Q: The target is an anti-sigma factor from Amycolatopsis, and the starting design is a 65-residue minibinder.

Target: MVELRLPADRDLLFLARMVAEGLAGTGGFSLDELADLRLAVEEAVSVIALRADDGAEVECVFRRNSRITVTMATSSSAMLPPGPDEVGWHILRALTDSVATWTEPGPDPHGWRLCLEFTKEPRTGGP

Starting design: MKSKLEQLQELLEVFQENLREIEANGGKVELLASGGTPRRFDDAEDAFEHNAAELAARVEAVLAQ

Predicted complex (target, then binder):
């Protein structure tokens, strides 16, 4: 498990992509799957950063076992998570094997913890 | 003194060089550390996870300055 906390600054959030790519880098994933993972992280970061409160951090958790799981969370004033009504959600579904978004009560009475999680599995029969 | 951006760029250079070393040697590697002692690995997944965790930890330290 790898944890990364970043400012919700679009100029810094590419670092989440670098961590995810580095964690996935073995022969378990094809080049196409790695390219999809890269784009999925970029889209997830865009979705999260768009909704993050000013000065918020994005907490990223990366897990590798038989698949890659990326979980992102930030503080947001938006109660409703992004969903099927939005292009970014459909892009994530197309690049990944699963995607979920949700909100949780935040520490601030008027704030929320916006969460996004996706998984990417290697092809059956790899290496 | 180096700016935060310059420090992050240096961390990424070490990180990416380590990725190339792991891929080239199948996980039997001694990895560069951007401020620590080099470490040896015998398993690619362990090396990749260590490299990613090191980058994450160093990035957080730079940003906390």
């Amino acid at each position: 498990m790898v944890e990364l906390r970043l400012p919700a600054d679009r100029d810094l959030l590419f670092l989440a992509r670098m961590v995810a790519e580095g964690l996935a880098g073995t022969g378990g994933f094809s080049l196409d799957e790695l390219a999809d993972l890269r784009l999925a992280v970029e889209e997830a970061v865009s979705v999260i950063a768009l909704r993050a409160d000013d000065g918020a951090e994005v907490e990223c958790v990366f897990r590798r076992n038989s698949r890659i799981t990326v979980t992102m969370a930030t503080s947001s004033s938006a109660m409703l998570p992004p969903g099927p009504d939005e292009v970014g959600w459909h892009i994530l579904r197309a690049l990944t094997d699963s995607v979920a978004t949700w909100t949780e009560p935040g520490p601030d009475p008027h704030g929320w913890r916006l969460c996004l999680e996706f998984t990417k599995e290697p092809r059956t029969g790899g290496p | 003194m180096k700016s935060k951006l310059e420090q992050l760029q240096e961390l990424l250079e070490v990180f990416q060089e380590n990725l190339r070393e792991i891929e080239a040697n199948g996980g039997k590697v001694e990895l560069l550390a951007s401020g620590g002692t080099p470490r040896r690995f015998d398993d690619a997944e362990d090396a990749f996870e260590h490299n990613a965790a090191e980058l994450a930890a160093r990035v957080e330290a730079v940003l906390a300055q």

How does the binder sit?

A: The structures are computed, not measured, so every effect on binding is a prediction too. In the binder's first helix, Leu12 rests against target Phe14, Leu15 and Met18, while binder Phe15, Gln16 and Leu19 together cover target Met18 and Gly22. The second helix runs from a salt bridge between binder Glu45 and target Arg64, past target Leu23 and Val19, to the target strand carrying Leu4 and Arg5. This design is the first template, and any variant that outperforms the template replaces it.

Q: What does L8M do in the first round?

A: Predicted affinity falls sharply. Binder Leu8, in the first helix, only grazes target Leu12, yet with methionine the binder cannot be placed reliably. So faint a contact does not explain the loss.

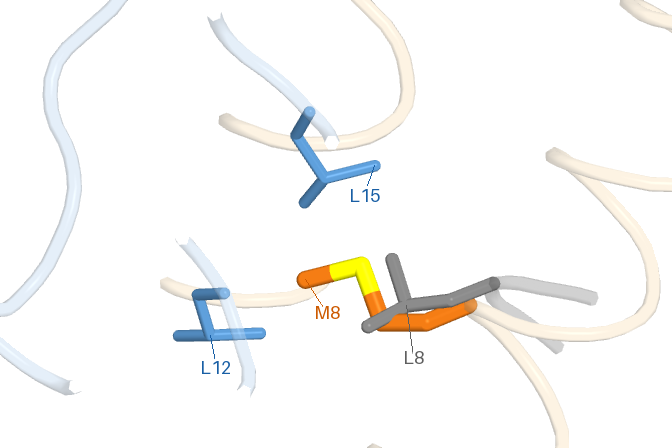
L8M beside target Leu12 and Leu15, with the old side chain gray, the new one orange and target residues blue. Each close-up shows one of several predicted models, with close polar atoms joined by dashes; the text counts only contacts that most of the models share.

Q: And F48K, in the second helix?

A: It underperforms badly in silico. Binder Phe48 lies against target Gly25 and Thr26, whereas the lysine variant has no dependable placement. Glycine leaves backbone exposed, which probably suits a flat ring better than a flexible, charged chain.

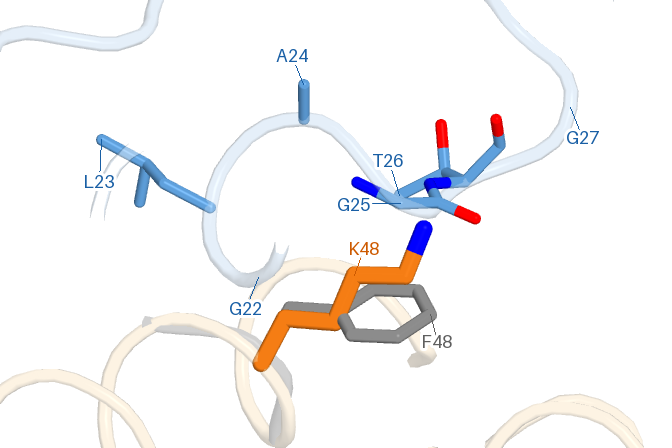
F48K, laid onto the earlier design's pose, with target Gly22 through Gly27.

Q: What about T37E?

A: Predicted affinity falls. Thr37, on the binder's second strand, has no lasting contact with the target, and glutamate leaves the docking uncertain. The contacts offer no reason.

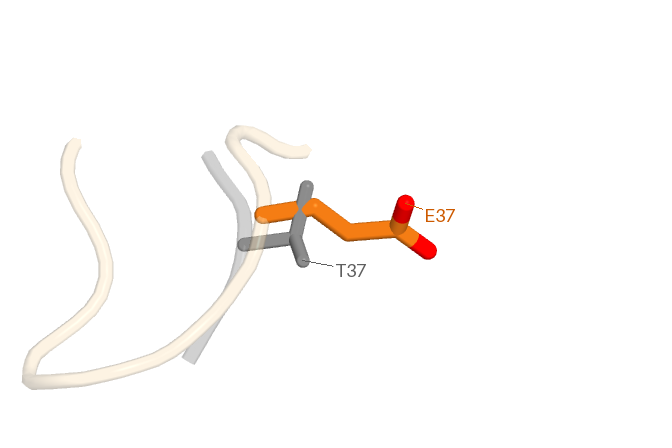
T37E, with no target residue close enough to draw.

Q: How does E49M fare?

A: The modelled interface deteriorates greatly. Glu49, in the binder's second helix, hydrogen-bonds to the backbone of target Met1 and leans on target Leu23. Methionine cannot supply an equivalent bond, which may be why no clear binding mode emerges.

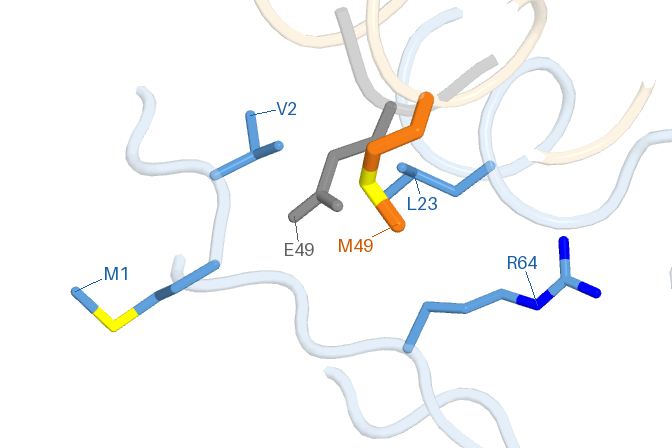
E49M with target Met1, Val2, Leu23 and Arg64.

Q: And L63M, near the binder's C-terminus?

A: It underperforms by a wide margin in silico. Binder Leu63 brushes target Arg5, Leu6, Pro7 and Leu12, and with methionine the binder's position is in doubt. Those light contacts leave the size of the drop unexplained.

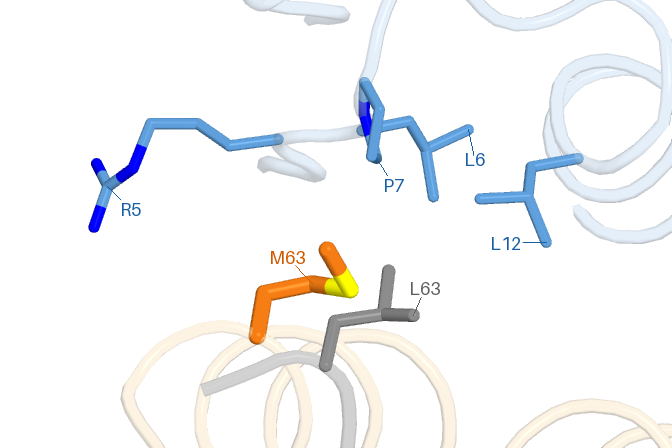
L63M with target Arg5, Leu6, Pro7 and Leu12.

Q: What comes of E60L?

A: Predicted affinity falls steeply. Glu60, in the binder's second helix, lies along target Leu4 and Arg5 and hydrogen-bonds to the latter's backbone. The leucine variant has no trustworthy pose, plausibly because a hydrocarbon side chain cannot satisfy that backbone.

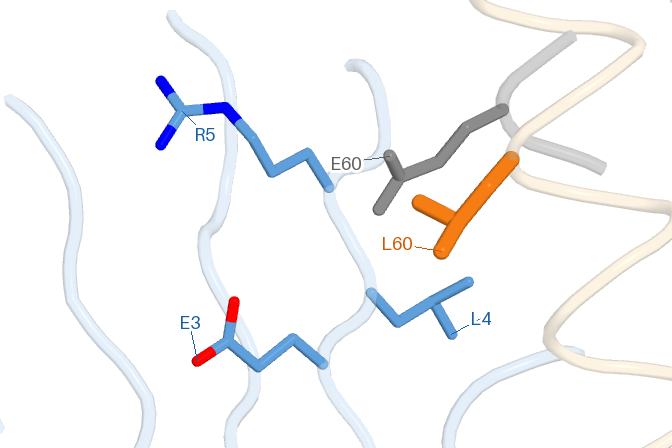
E60L with target Glu3, Leu4 and Arg5.

Q: What happens with E49R?

A: The modelled interface deteriorates severely. The binder's placement becomes unreliable, and with it the contacts to target Met1 and Leu23. Like methionine, arginine lacks glutamate's hydrogen-bond-accepting oxygens, and its positive charge may also be unwelcome near target Arg64.

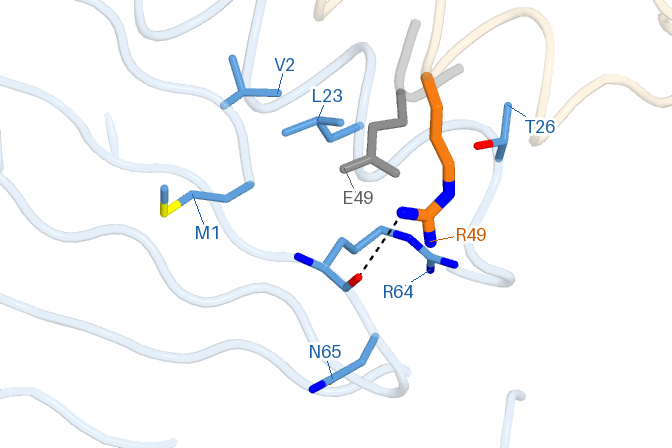
E49R with target Met1, Val2, Leu23, Thr26, Arg64 and Asn65.

Q: How about F48W?

A: In silico, it underperforms heavily. Where phenylalanine covers target Gly25 and Thr26, tryptophan gives no settled arrangement. Together with the lysine result, this suggests that size and shape matter here, and that an aromatic ring alone is not enough.

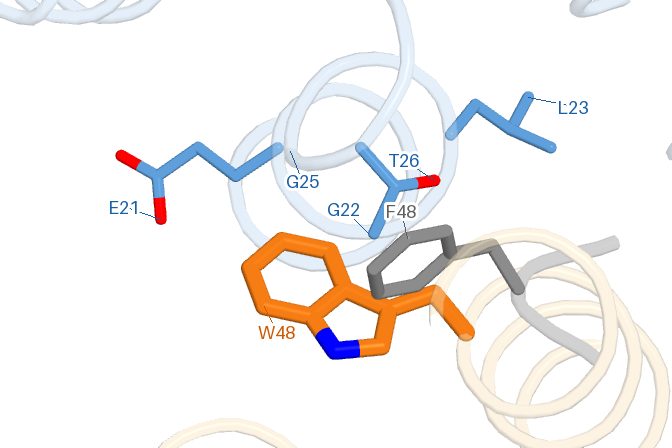
F48W with target Glu21, Gly22, Leu23, Gly25 and Thr26.

Q: And F15I, in the first helix?

A: Predicted affinity falls a long way. Binder Phe15 spans target Met18 and Gly22, while the isoleucine variant cannot be docked with confidence. A shorter, beta-branched side chain may cover that shallow patch poorly.

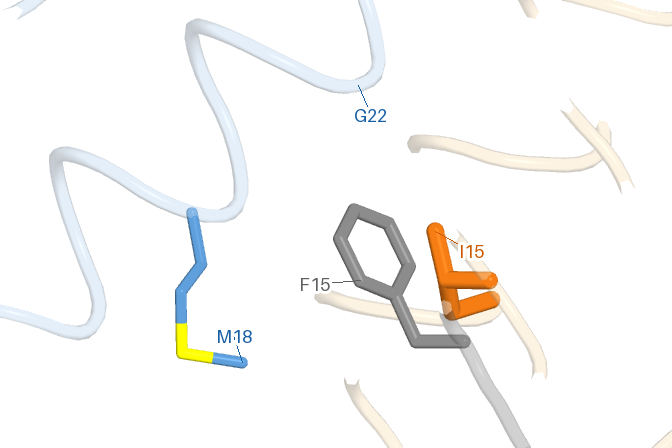
F15I with target Met18 and Gly22.

Q: What does A53W do?

A: It underperforms in silico. Ala53, in the binder's second helix, just reaches target Val2, and tryptophan leaves the complex ill-defined. There may be too little room for so large a ring.

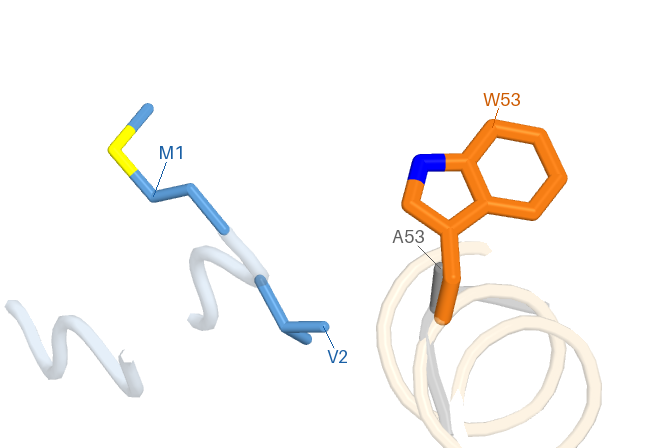
A53W with target Met1 and Val2.

Q: How does L55F fare?

A: The modelled interface improves greatly, and this variant becomes the template. Leu55, in the binder's second helix, meets target Val19, whereas Phe55 reaches both Val19 and Leu15. Meanwhile, binder Leu12 loses target Phe14 and Leu15, and binder Val59 also loses Leu15. The ring seems to fill this hydrophobic patch well enough to outweigh those losses.

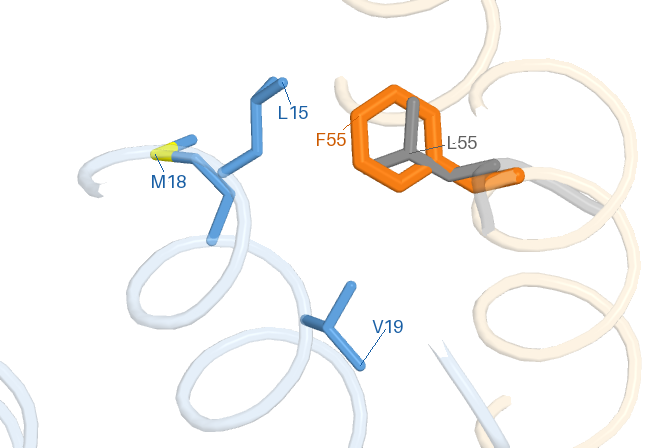
L55F with target Leu15, Met18 and Val19.

Q: With Phe55 carried forward, what about E60A?

A: Predicted affinity falls sharply. Alanine cannot reproduce glutamate's hydrogen bond to the target Arg5 backbone and offers less surface to Leu4 and Arg5. That probably explains why the binder has no reliable position.

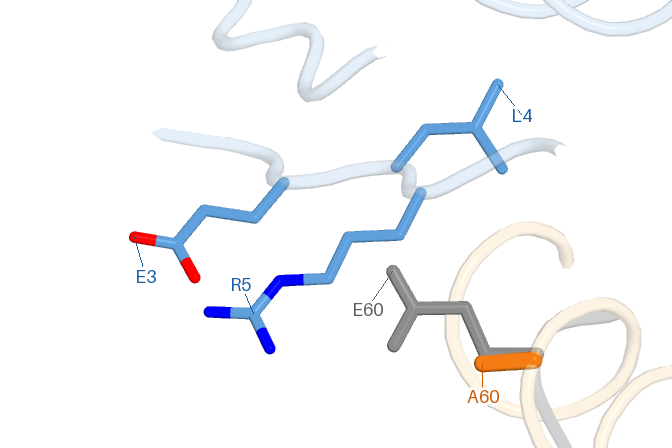
E60A with target Glu3, Leu4 and Arg5.

Q: And E60Q?

A: It underperforms the template in silico. Binder Gln60 keeps both the backbone hydrogen bond and the packing at target Arg5, but loses target Leu4. The bond alone is apparently not all that this position contributes.

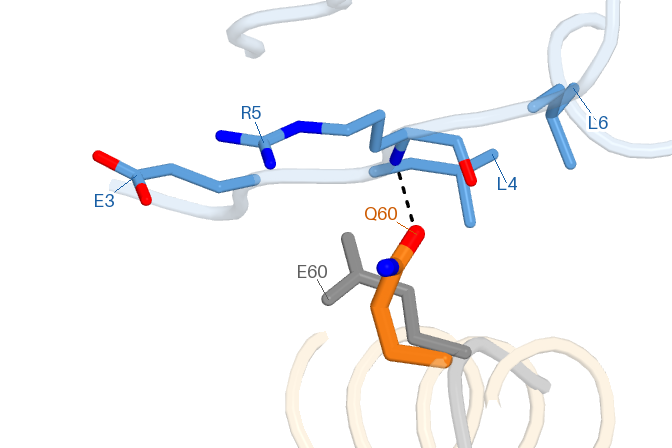
E60Q with target Glu3, Leu4, Arg5 and Leu6.

Q: What follows from L12F in the binder's first helix?

A: The modelled interface deteriorates markedly. Both leucine and phenylalanine sit against target Met18, so the contacts do not account for it. The larger ring might crowd its surroundings.

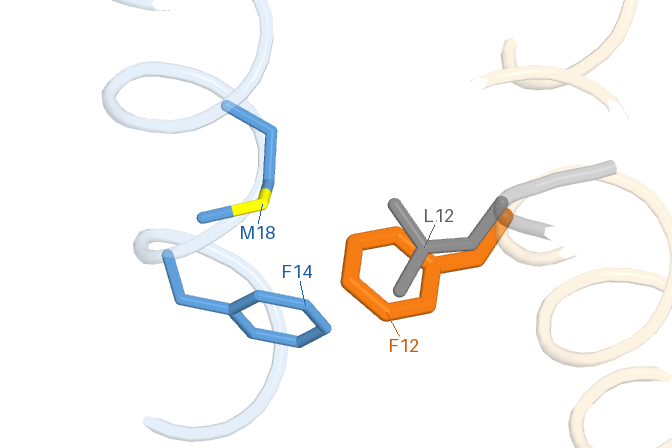
L12F with target Phe14 and Met18.

Q: How does the round with E60W go?

A: Predicted affinity falls far below the template's. Binder Trp60 still touches target Arg5, but both the backbone hydrogen bond and the contact with target Leu4 disappear. Bulk seems a poor substitute for a well-placed polar group.

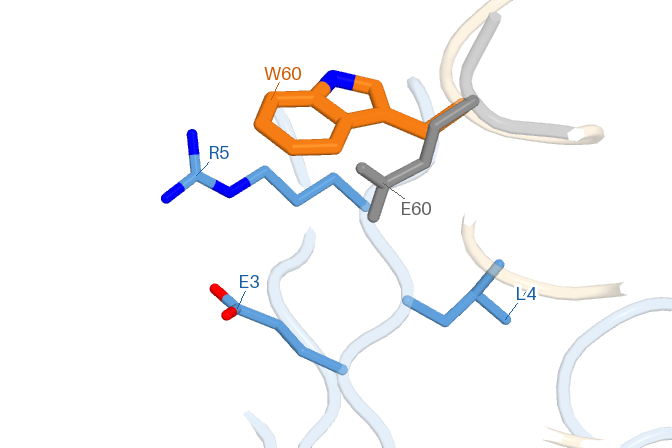
E60W with target Glu3, Leu4 and Arg5.

Q: What about F55M?

A: It underperforms drastically in silico. The ring's contacts with target Leu15 and Val19 give way to an uncertain pose. Since leucine and methionine both trail phenylalanine, this patch probably favors a broad, rigid ring over hydrophobicity alone.

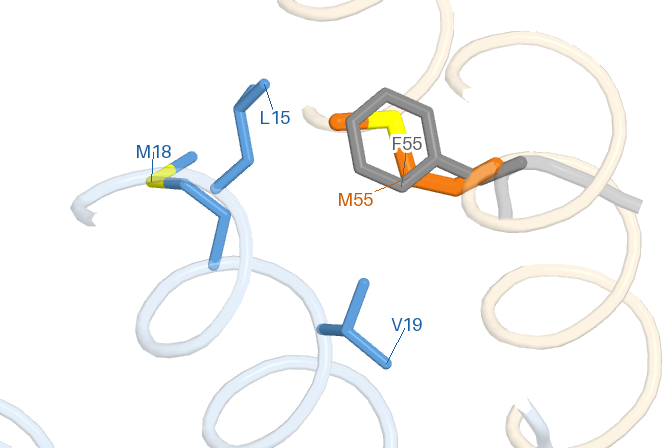
F55M with target Leu15, Met18 and Val19.

Q: And E60N?

A: Predicted affinity rises, and the change joins Phe55 in the template. Binder Asn60 stays against target Leu4 and Arg5 and hydrogen-bonds to the backbone of Glu3 as well as Arg5. Binder Leu63 also settles onto target Leu6. An amide can both donate and accept hydrogen bonds, which suits an exposed strand backbone. Glutamine has the same group but underperforms, so asparagine's shorter reach is probably what lines it up.

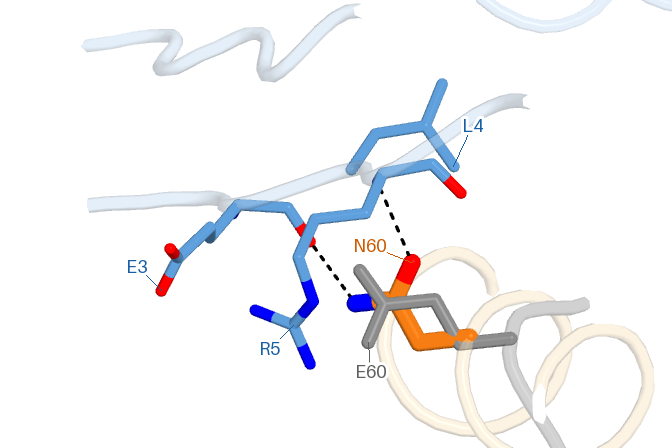
E60N with target Glu3, Leu4 and Arg5.

Q: What does H50F do?

A: It outperforms the template in silico and is carried forward. Neither His50 nor Phe50, in the binder's second helix, keeps a contact with the target, so the contacts do not explain the gain. Better packing within the binder is one possibility.

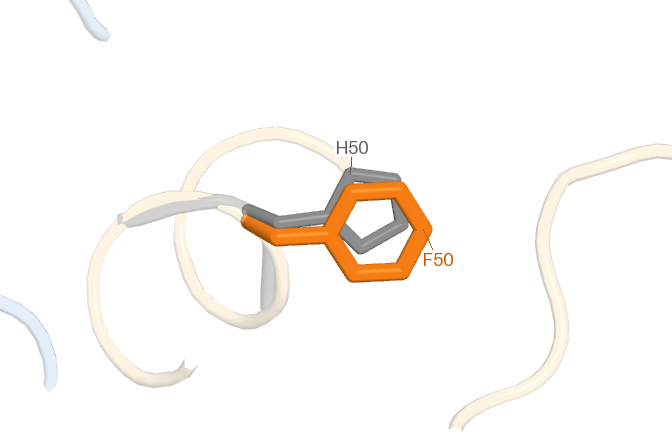
H50F, with no target residue close enough to draw.

Q: Which design comes out best overall?

A: The one carrying H50F/L55F/E60N, which far outperforms the start in silico and has a confidently predicted interface. In this model, binder Phe55 rests on target Val19 without a steady contact to Leu15. Binder Glu23 meets target Thr26, and binder Ala52 meets target Leu23.

Final design: MKSKLEQLQELLEVFQENLREIEANGGKVELLASGGTPRRFDDAEDAFEFNAAEFAARVNAVLAQ

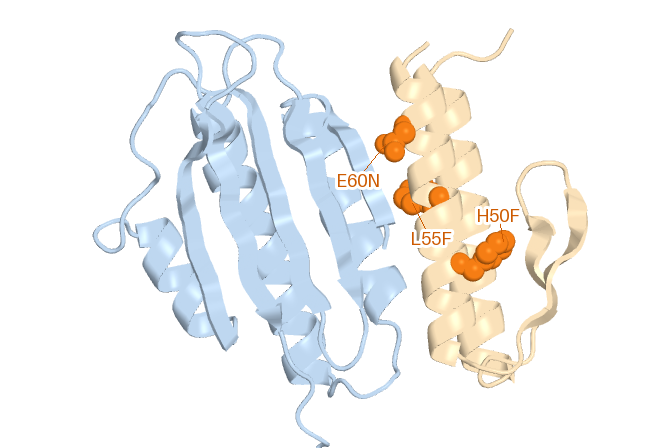
The whole final complex, with the target pale blue, the binder pale orange and side chains that differ from the start as orange spheres.

Q: What does this target want from a binder?

A: The predictions favor closely fitted hydrophobic cover over the target's helix: phenylalanine at binder position 55 against target Val19, binder Leu12 and Phe15 against target Met18, and binder Phe48 over target Gly25 just beyond the helix.

For the target's exposed backbone, they favor polar partners. Asparagine does best of the residues tried at binder position 60, bonding to target Glu3 and Arg5, and glutamate does best at 49, bonding to target Met1. Binder Glu45 pairs with target Arg64, and binder Ala56 and Val59 cover target Leu4, though no round tests them. Away from direct contact, phenylalanine is preferred to histidine at 50.

On the binder, the predictions argue against nonpolar residues or the longer amide at 60, methionine or arginine at 49, lysine at 48, isoleucine at 15, aliphatic side chains at 55, and extra bulk at 12, 48 or 53. They also favor keeping Leu8, Thr37 and Leu63, so a residue with little or no target contact is not necessarily free to change.